# Nanobody mutations against a PucR helix-turn-helix protein

The target was a PucR C-terminal helix-turn-helix domain-containing protein from Nocardioides, possibly a single domain of it. The site comprised two helical stretches and their adjoining loops.

Target sequence: MRHVAVSDPRGSIAYSDLGVERILALDDNVGEVERLIDDWLGELLSYDDGHGTDLVPTLATYLDLGGRYDDTARELSVHRNTLRYRFGRIAEISDHDLADVDTRLNLHLALRAWRFRRAPRR

Starting nanobody: QVQLVESGGGLVQPGGSLRLSCAASGFTFSNSFMYWVRQAPGKGPEWLSHMGPRGRTKKYTDSVKGRFTISRDNAKNTLYLQMNSLKPDDTAVYYCVADGPGQDSPKYWGQGTQVTVSS

Structure prediction before any mutation:
């Protein structure tokens, strides 16, 4: 079993990360990845686009930082009350229960896919 | 141009019912949070109820739970408030409110419709 070097702290060094990254990068999976993003994030993305809001980036940052509220507020440079308001809005738009383990997994996967597709490529 | 036009207000006796309507135009109604807000004379605004863009989520303040029902028809760009078991304390101007561009607050207000509950 191959391990990625510990010296890459931004790359999250885990065996499962290598599998997910490989799947997201495959051209044959573009349609499936788009469906995953649309199924889980489509309503939030539509809302952000129509209103000029940042609900999807906020949720993505939250899950990427391990669901830590204070770290998310710090990273986004917003007050905790603003963050609390945004999560209330996210829940009401998407009808997703962030306390549900399966929901968090699918949301996090969709958000990683969404962010990966927006990242610059060389 | 954004417009929110309320109708259906009037004078009603205690225990009666009214149905308020709000016709919306000039924005994407089906992608907007919609709200009912009332303001009694000499008081601040009271945010009564709101409803998400697809109508899956409905929220009510405690004073109207079980008596008022918010609904929307996205095909007709219309928001509704069914008000049952009306009380004199429900006397107020009722406003339809919608989200607009920008972070974290609703932007568009209707003109209001008067509801008066009196014997």
């Amino acid at each position: 079993m191959r391990h990625v070097a510990v010296s890459d702290p931004r790359g999250s060094i885990a065996y499962s990360d290598l599998g997910v990254e490989r799947i997201l990068a495959l051209d044959d999976n573009v349609g499936e990845v788009e469906r995953l993003i649309d199924d889980w994030l489509g309503e939030l993305l539509s809302y952000d686009d129509g209103h000029g809001t940042d609900l999807v980036p906020t949720l993505a940052t939250y899950l990427d930082l391990g669901g830590r509220y204070d770290d998310t507020a710090r990273e986004l440079s917003v007050h905790r009350n603003t963050l609390r308001y945004r999560f209330g809005r996210i829940a009401e738009i998407s009808d997703h229960d962030l306390a549900d383990v399966d929901t968090r997994l699918n949301l996090h996967l969709a958000l990683r896919a969404w962010r990966f597709r927006r990242a610059p490529r060389r | 141009q954004v417009q929110l036009v309320e109708s259906g207000g009037g004078l009603v006796q205690p225990g009666g019912s009214l149905r308020l309507s709000c016709a919306a135009s000039g924005f994407t109604f089906s992608n907007s949070f919609m709200y009912w807000v009332r303001q009694a004379p000499g008081k601040g605004p009271e945010w009564l109820s709101h409803m998400g863009p697809r109508g899956r989520t409905k929220k009510y303040t405690d004073s109207v739970k079980g008596r008022f029902t918010i609904s929307r028809d996205n095909a007709k760009n219309t928001l509704y408030l069914q008000m049952n078991s009306l009380k004199p304390d429900d006397t107020a101007v009722y406003y339809c409110v919608a989200d607009g561009p920008g972070q974290d607050s609703p932007k568009y207000w209707g003109q209001g419709t008067q509801v008066t509950v009196s014997s």

All structures and binding outcomes here were predictions, with no experimental measurements behind them. Numbering ran sequentially along each chain, not by an antibody scheme. Every mutation was made in the nanobody, on the current lead, which at first was the starting design.

## CDR contacts around target Tyr47, His51 and Glu43

With aspartate in place of Phe33, leucine in place of Tyr35 and alanine in place of Gly102, predicted affinity fell sharply. Phe33 had rested against target Tyr47, Arg89, Glu92 and Ile93, while Tyr35 hydrogen-bonded to target Arg89 and Gly102 to the backbone of target His51. The mutant had no reliable pose. A charge in a partly hydrophobic pocket was a plausible cost, although no mutation was isolated.

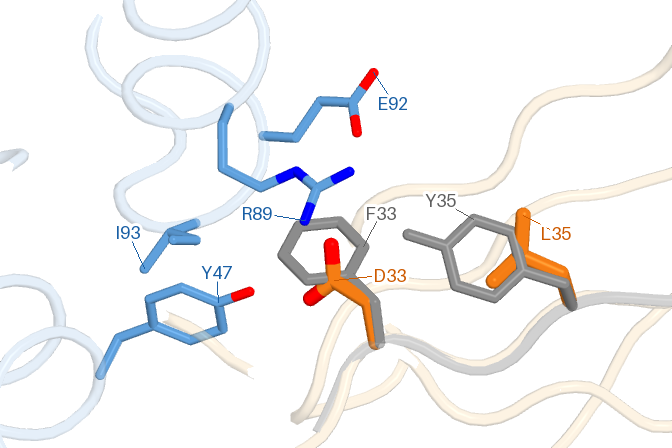
Aspartate in place of Phe33 and leucine in place of Tyr35, overlaid on the earlier pose by target Tyr47, Arg89, Glu92 and Ile93 (old side chains gray, new orange, target blue). These views use one predicted model apiece and draw its polar contacts as dashes; some don't hold up in repeat predictions, and the text doesn't count them.

Modeling suggested that, with phenylalanine in place of Pro101, the binder lost much of its affinity. The proline had only grazed target His51, yet the mutant could not be placed confidently. Its rigidity may have shaped CDR3 in this background.

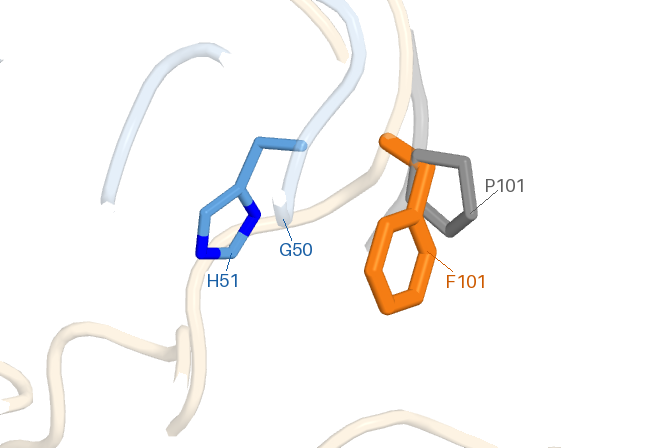
Phenylalanine in place of Pro101, with target Gly50 and His51.

Relative to the current lead, leucine in place of Arg54 was predicted to be far worse. The arginine had lain against target Glu43 in a salt bridge, which leucine cannot form. No dependable complex emerged, suggesting that this design relied on the charge pair.

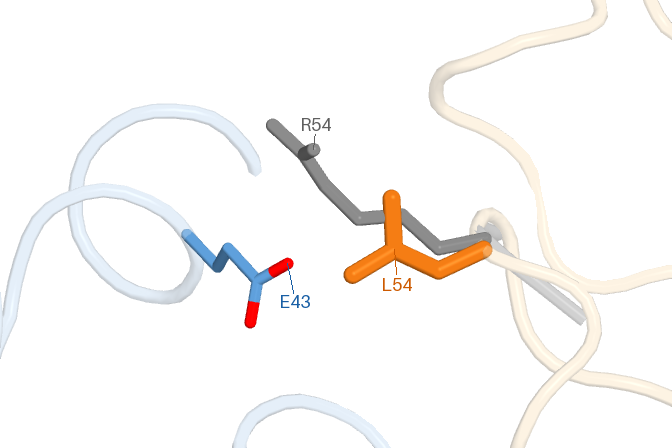
Leucine in place of Arg54, overlaid on the earlier pose near target Glu43.

For asparagine in place of Gly100, the prediction was that binding was sharply down. The glycine had scarcely reached target His51, so lost contacts did not explain the mutant's uncertain placement. The loop may have lacked room for a side chain.

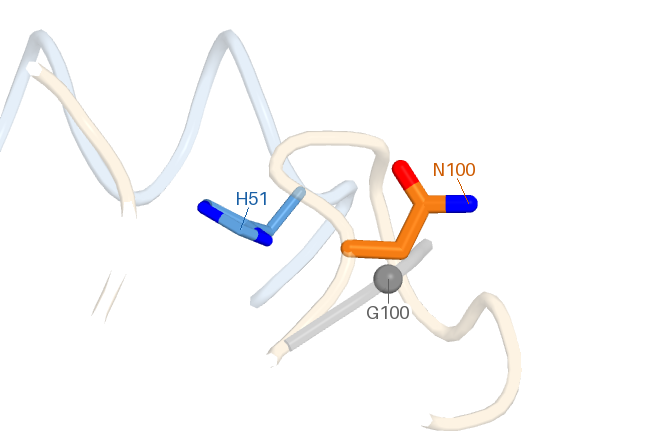
Asparagine in place of Gly100, overlaid on the earlier pose near target His51.

The next mutant carried alanine in place of Ser32, threonine in place of Asp99 and glutamate in place of Gly102, and its computed affinity worsened greatly. Ser32 had brushed target His51 and Gly102 had bonded to its backbone. Asp99 had made a hydrogen bond to target Tyr47 and a salt bridge with target Arg89. No credible pose remained, possibly for want of that bridge, though the effects were inseparable.

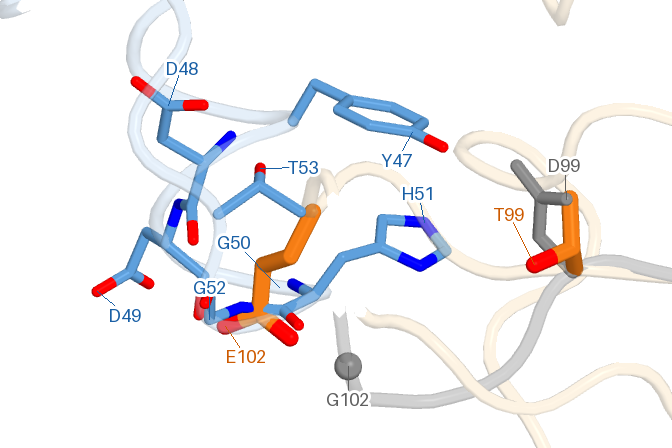
Glutamate in place of Gly102 and threonine in place of Asp99, overlaid on the earlier pose along target Tyr47 to Thr53.

When phenylalanine in place of Pro53 was compared with the current lead, predicted binding strongly favored the lead. The compact proline had sat against target Tyr47. The mutant found no settled pose, perhaps because the larger ring crowded this spot or reshaped CDR2.

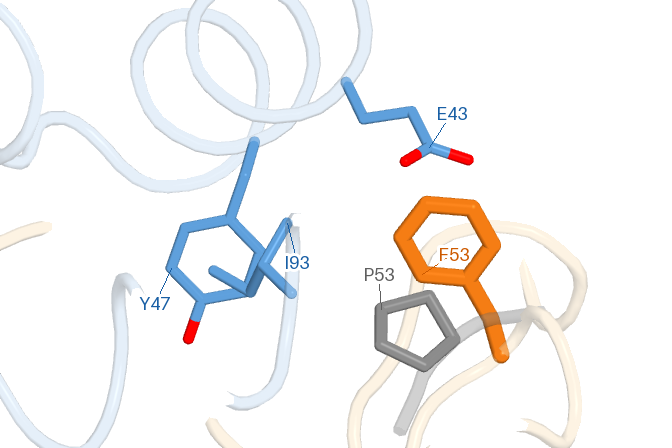
Phenylalanine in place of Pro53, overlaid on the earlier pose among target Glu43, Tyr47 and Ile93.

## Contacts near target Arg86, His51 and Glu92

With aspartate in place of Gln103, predicted affinity rose. The glutamine had touched target Thr53 and hydrogen-bonded to target Asp54. The aspartate instead lay against target Tyr85 and Arg86 and formed a salt bridge with the arginine, a charge match that probably explained the gain. This mutant became the current lead.

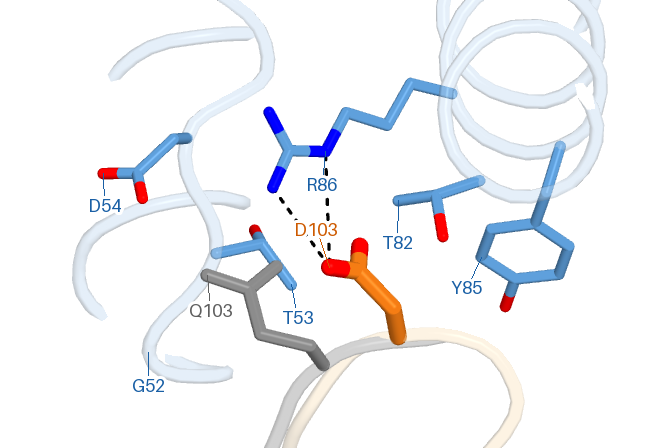
Aspartate in place of Gln103, with target Thr53, Asp54, Tyr85 and Arg86.

Modeling indicated that, with aspartate in place of Ser32, the binder lost considerable affinity. A glancing contact with target His51 became a hydrogen bond, but the surrounding interface rearranged. Binder Asn31 traded the backbone of target Ser46 for target Asp49, Phe33 left target Arg89, and Arg54 moved its salt bridge from target Glu43 to Asp38. These shifts apparently outweighed the new bond.

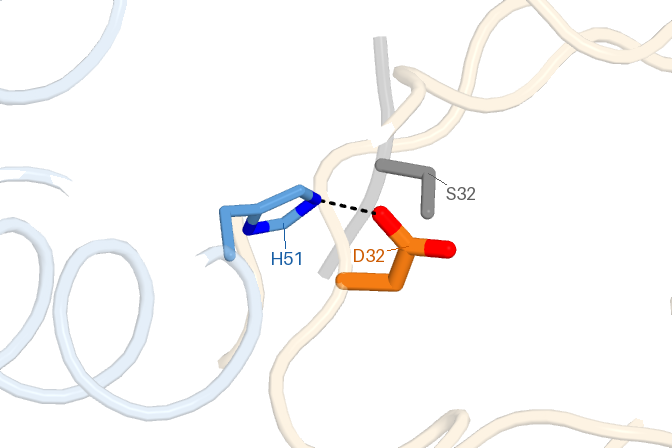
Aspartate in place of Ser32, with target His51.

Against the current lead, serine in place of Gly52 was predicted to be better. The binder's glycine had made no lasting contact, whereas the serine hydrogen-bonded to the backbone of target Glu92. A small polar side chain seemed to suit this gap, and the mutation was carried forward.

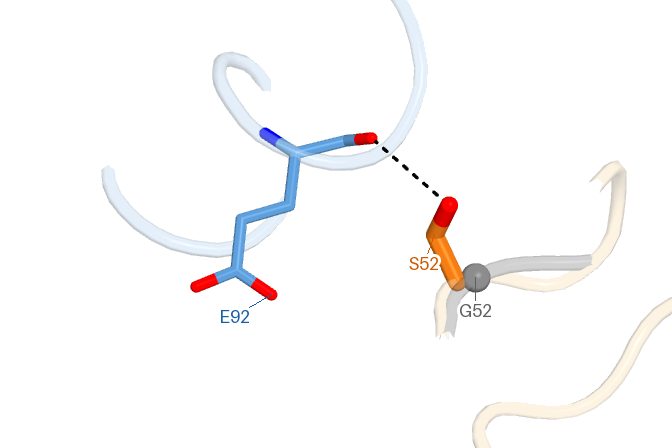
Serine in place of binder Gly52, with target Glu92.

## The pocket around target Tyr47 and Arg89

For tyrosine in place of Asp99, predicted binding was far down. A bulky neutral ring could not reproduce the aspartate's salt bridge with target Arg89, and the model offered no trustworthy pose.

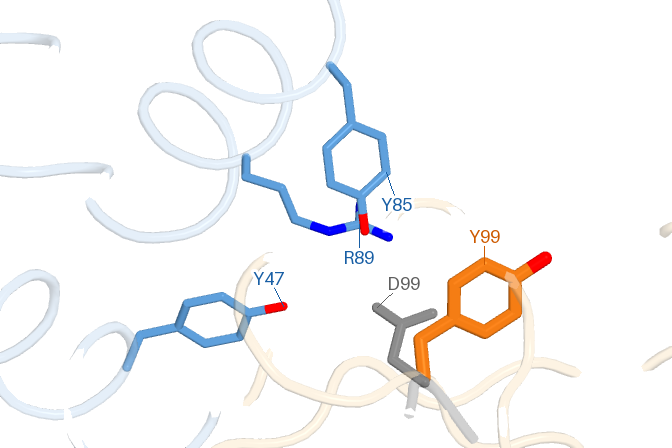
Tyrosine in place of Asp99, overlaid on the earlier pose near target Tyr47, Tyr85 and Arg89.

Another mutant combined methionine in place of Phe33, leucine in place of Arg54 and phenylalanine in place of Pro101, and its computed affinity improved. Met33 kept the contacts with target Tyr47, Glu92 and Ile93 but not Arg89. Leu54 lay against target Gly42 and Glu43, bonding to the latter through its own backbone, and Phe101 covered target His51 and Gly52. Binder Asn31 engaged target Asp49 and Gly50, while Ser52 lost its bond to target Glu92 and Arg56 its bridge to target Glu43.

This mutant became the current lead. Leu54 and Phe101 had each fared badly alone in the starting design, so their effects evidently depended on the surrounding sequence.

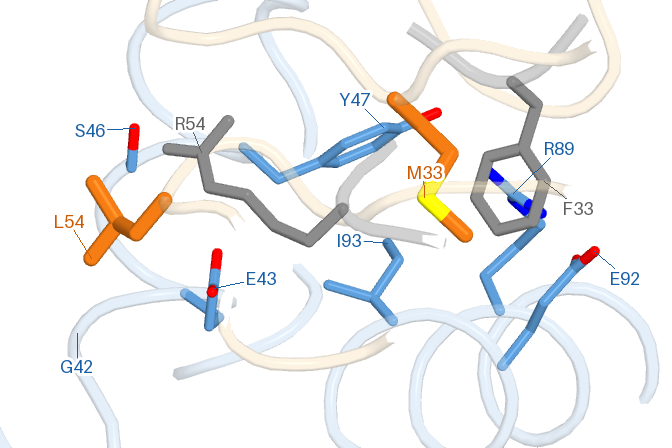
Methionine in place of Phe33 and leucine in place of Arg54, with target Gly42, Glu43, Tyr47, Glu92 and Ile93.

When phenylalanine in place of Met33 was compared with the current lead, the predicted advantage lay heavily with the lead. Both side chains touched target Tyr47, Glu92 and Ile93, but with the ring restored, binder His50 no longer rested on target Glu92. This reversal showed that methionine mattered in this background, perhaps because a flexible chain fitted the pocket more easily.

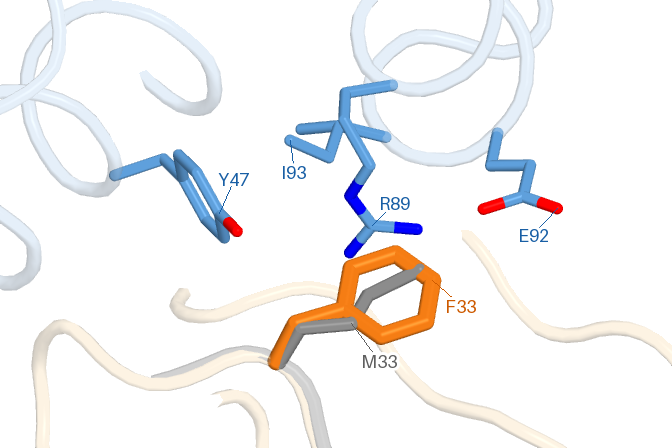
Phenylalanine in place of Met33, with target Tyr47, Arg89, Glu92 and Ile93.

With tyrosine in place of Met33, arginine in place of Gly55 and isoleucine in place of Asp99, predicted affinity fell steeply. The mutations put a ring back in the pocket, enlarged a glycine whose backbone bonded to target Glu43, and removed the charge facing target Arg89. Any of these could have explained the lack of a convincing pose.

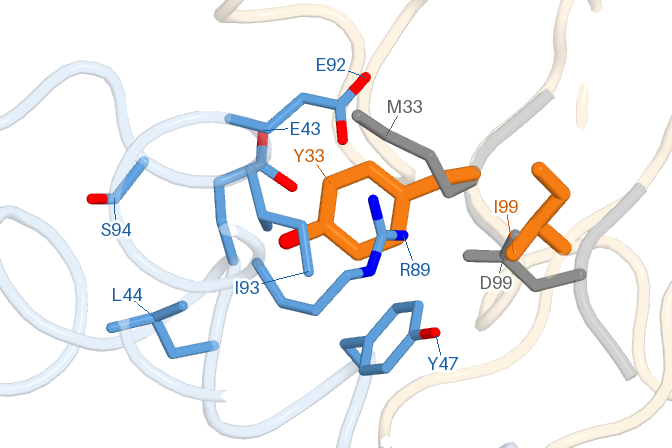
Tyrosine in place of Met33 and isoleucine in place of Asp99, overlaid on the earlier pose near target Tyr47, Arg89, Glu92 and Ile93.

## Loop positions beside target His51 and Tyr47

Modeling suggested that, with threonine in place of Ser32, the binder lost affinity. Threonine pressed on target His51, which serine had only skimmed, and the backbone of binder Asn31 gained a hydrogen bond to that histidine. The added contacts did not explain the loss.

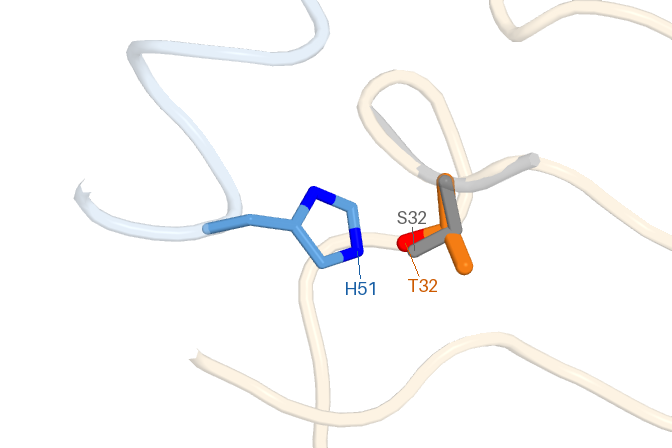
Threonine in place of Ser32, with target His51.

Relative to the current lead, proline in place of Ser105 was predicted to be about equivalent. The serine had no persistent partner, and the proline just reached target Tyr47. Binder His50 gained a hydrogen bond to the backbone of target Glu92, possibly offset by binder Lys107 approaching the like-charged target Arg89. The mutation was not kept.

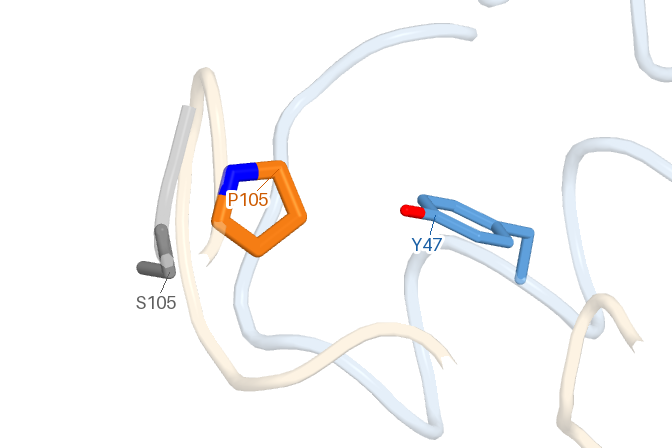
Proline in place of Ser105, with target Tyr47.

For isoleucine in place of Pro53, leucine in place of Asp99 and methionine in place of Phe101, predicted binding was greatly down. The original residues had engaged target Tyr47, Arg89, His51 and Gly52, whereas none of the replacements held a stable contact. The nanobody shifted, and its Asn31 left target Ser46 and Asp49. No single mutation could be blamed.

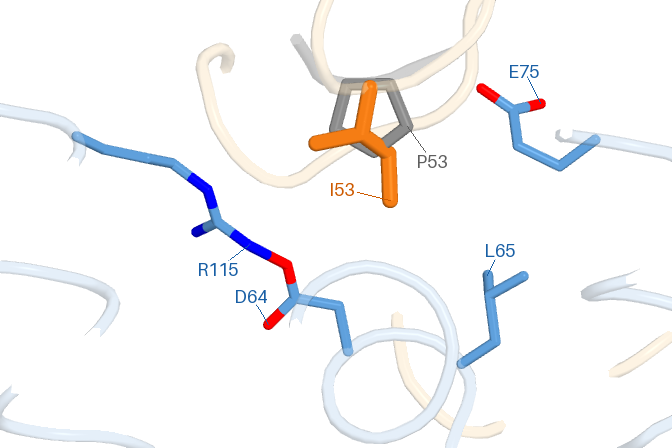
Isoleucine in place of Pro53, with the earlier binder overlaid on the new pose near target Asp64, Leu65, Glu75 and Arg115.

## The complete interface

The best design carried Met33, Ser52, Leu54, Phe101 and Asp103. It had a confidently modeled interface and was predicted to bind far better than the starting nanobody.

Final nanobody: QVQLVESGGGLVQPGGSLRLSCAASGFTFSNSMMYWVRQAPGKGPEWLSHMSPLGRTKKYTDSVKGRFTISRDNAKNTLYLQMNSLKPDDTAVYYCVADGFGDDSPKYWGQGTQVTVSS

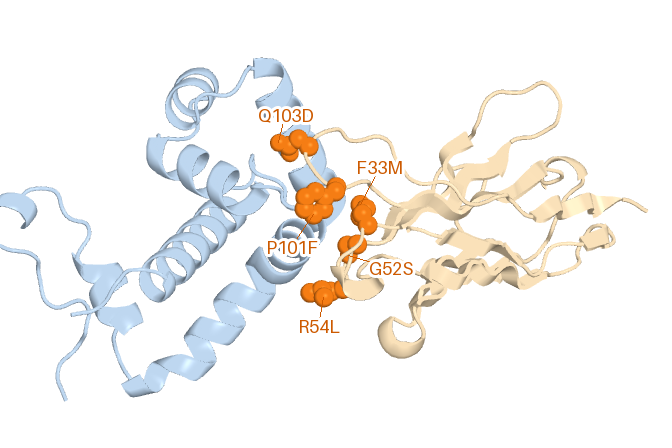
The final complex, with the target pale blue, the binder pale orange and the changed side chains as orange spheres.

The predictions favored acidic binder residues opposite the target's arginines: Asp99 at Arg89 and Asp103 at Arg86. Basic binder residues met the target's acids, Arg56 at Asp38 and Lys59 at Asp95. Around target Tyr47 and Ile93, they favored flexible, hydrophobic Met33 beside compact Pro53. Small, polar Ser52, which finally hydrogen-bonded to target Glu43, supported CDR2, while binder Asn31, Tyr35 and His50 bonded to target Ser46, Arg89 and Glu92, respectively. Leu54 and Phe101 added nonpolar contact, but were favored only as part of the final combination.

The predictions argued against enlarging binder Ser32, Pro53 or Gly100, and against an aromatic ring at position 33 in the final background. Every mutant lacking Asp99 or Gly102 also fared far worse, although Gly102 was never changed alone. An extra contact did not by itself ensure better predicted binding.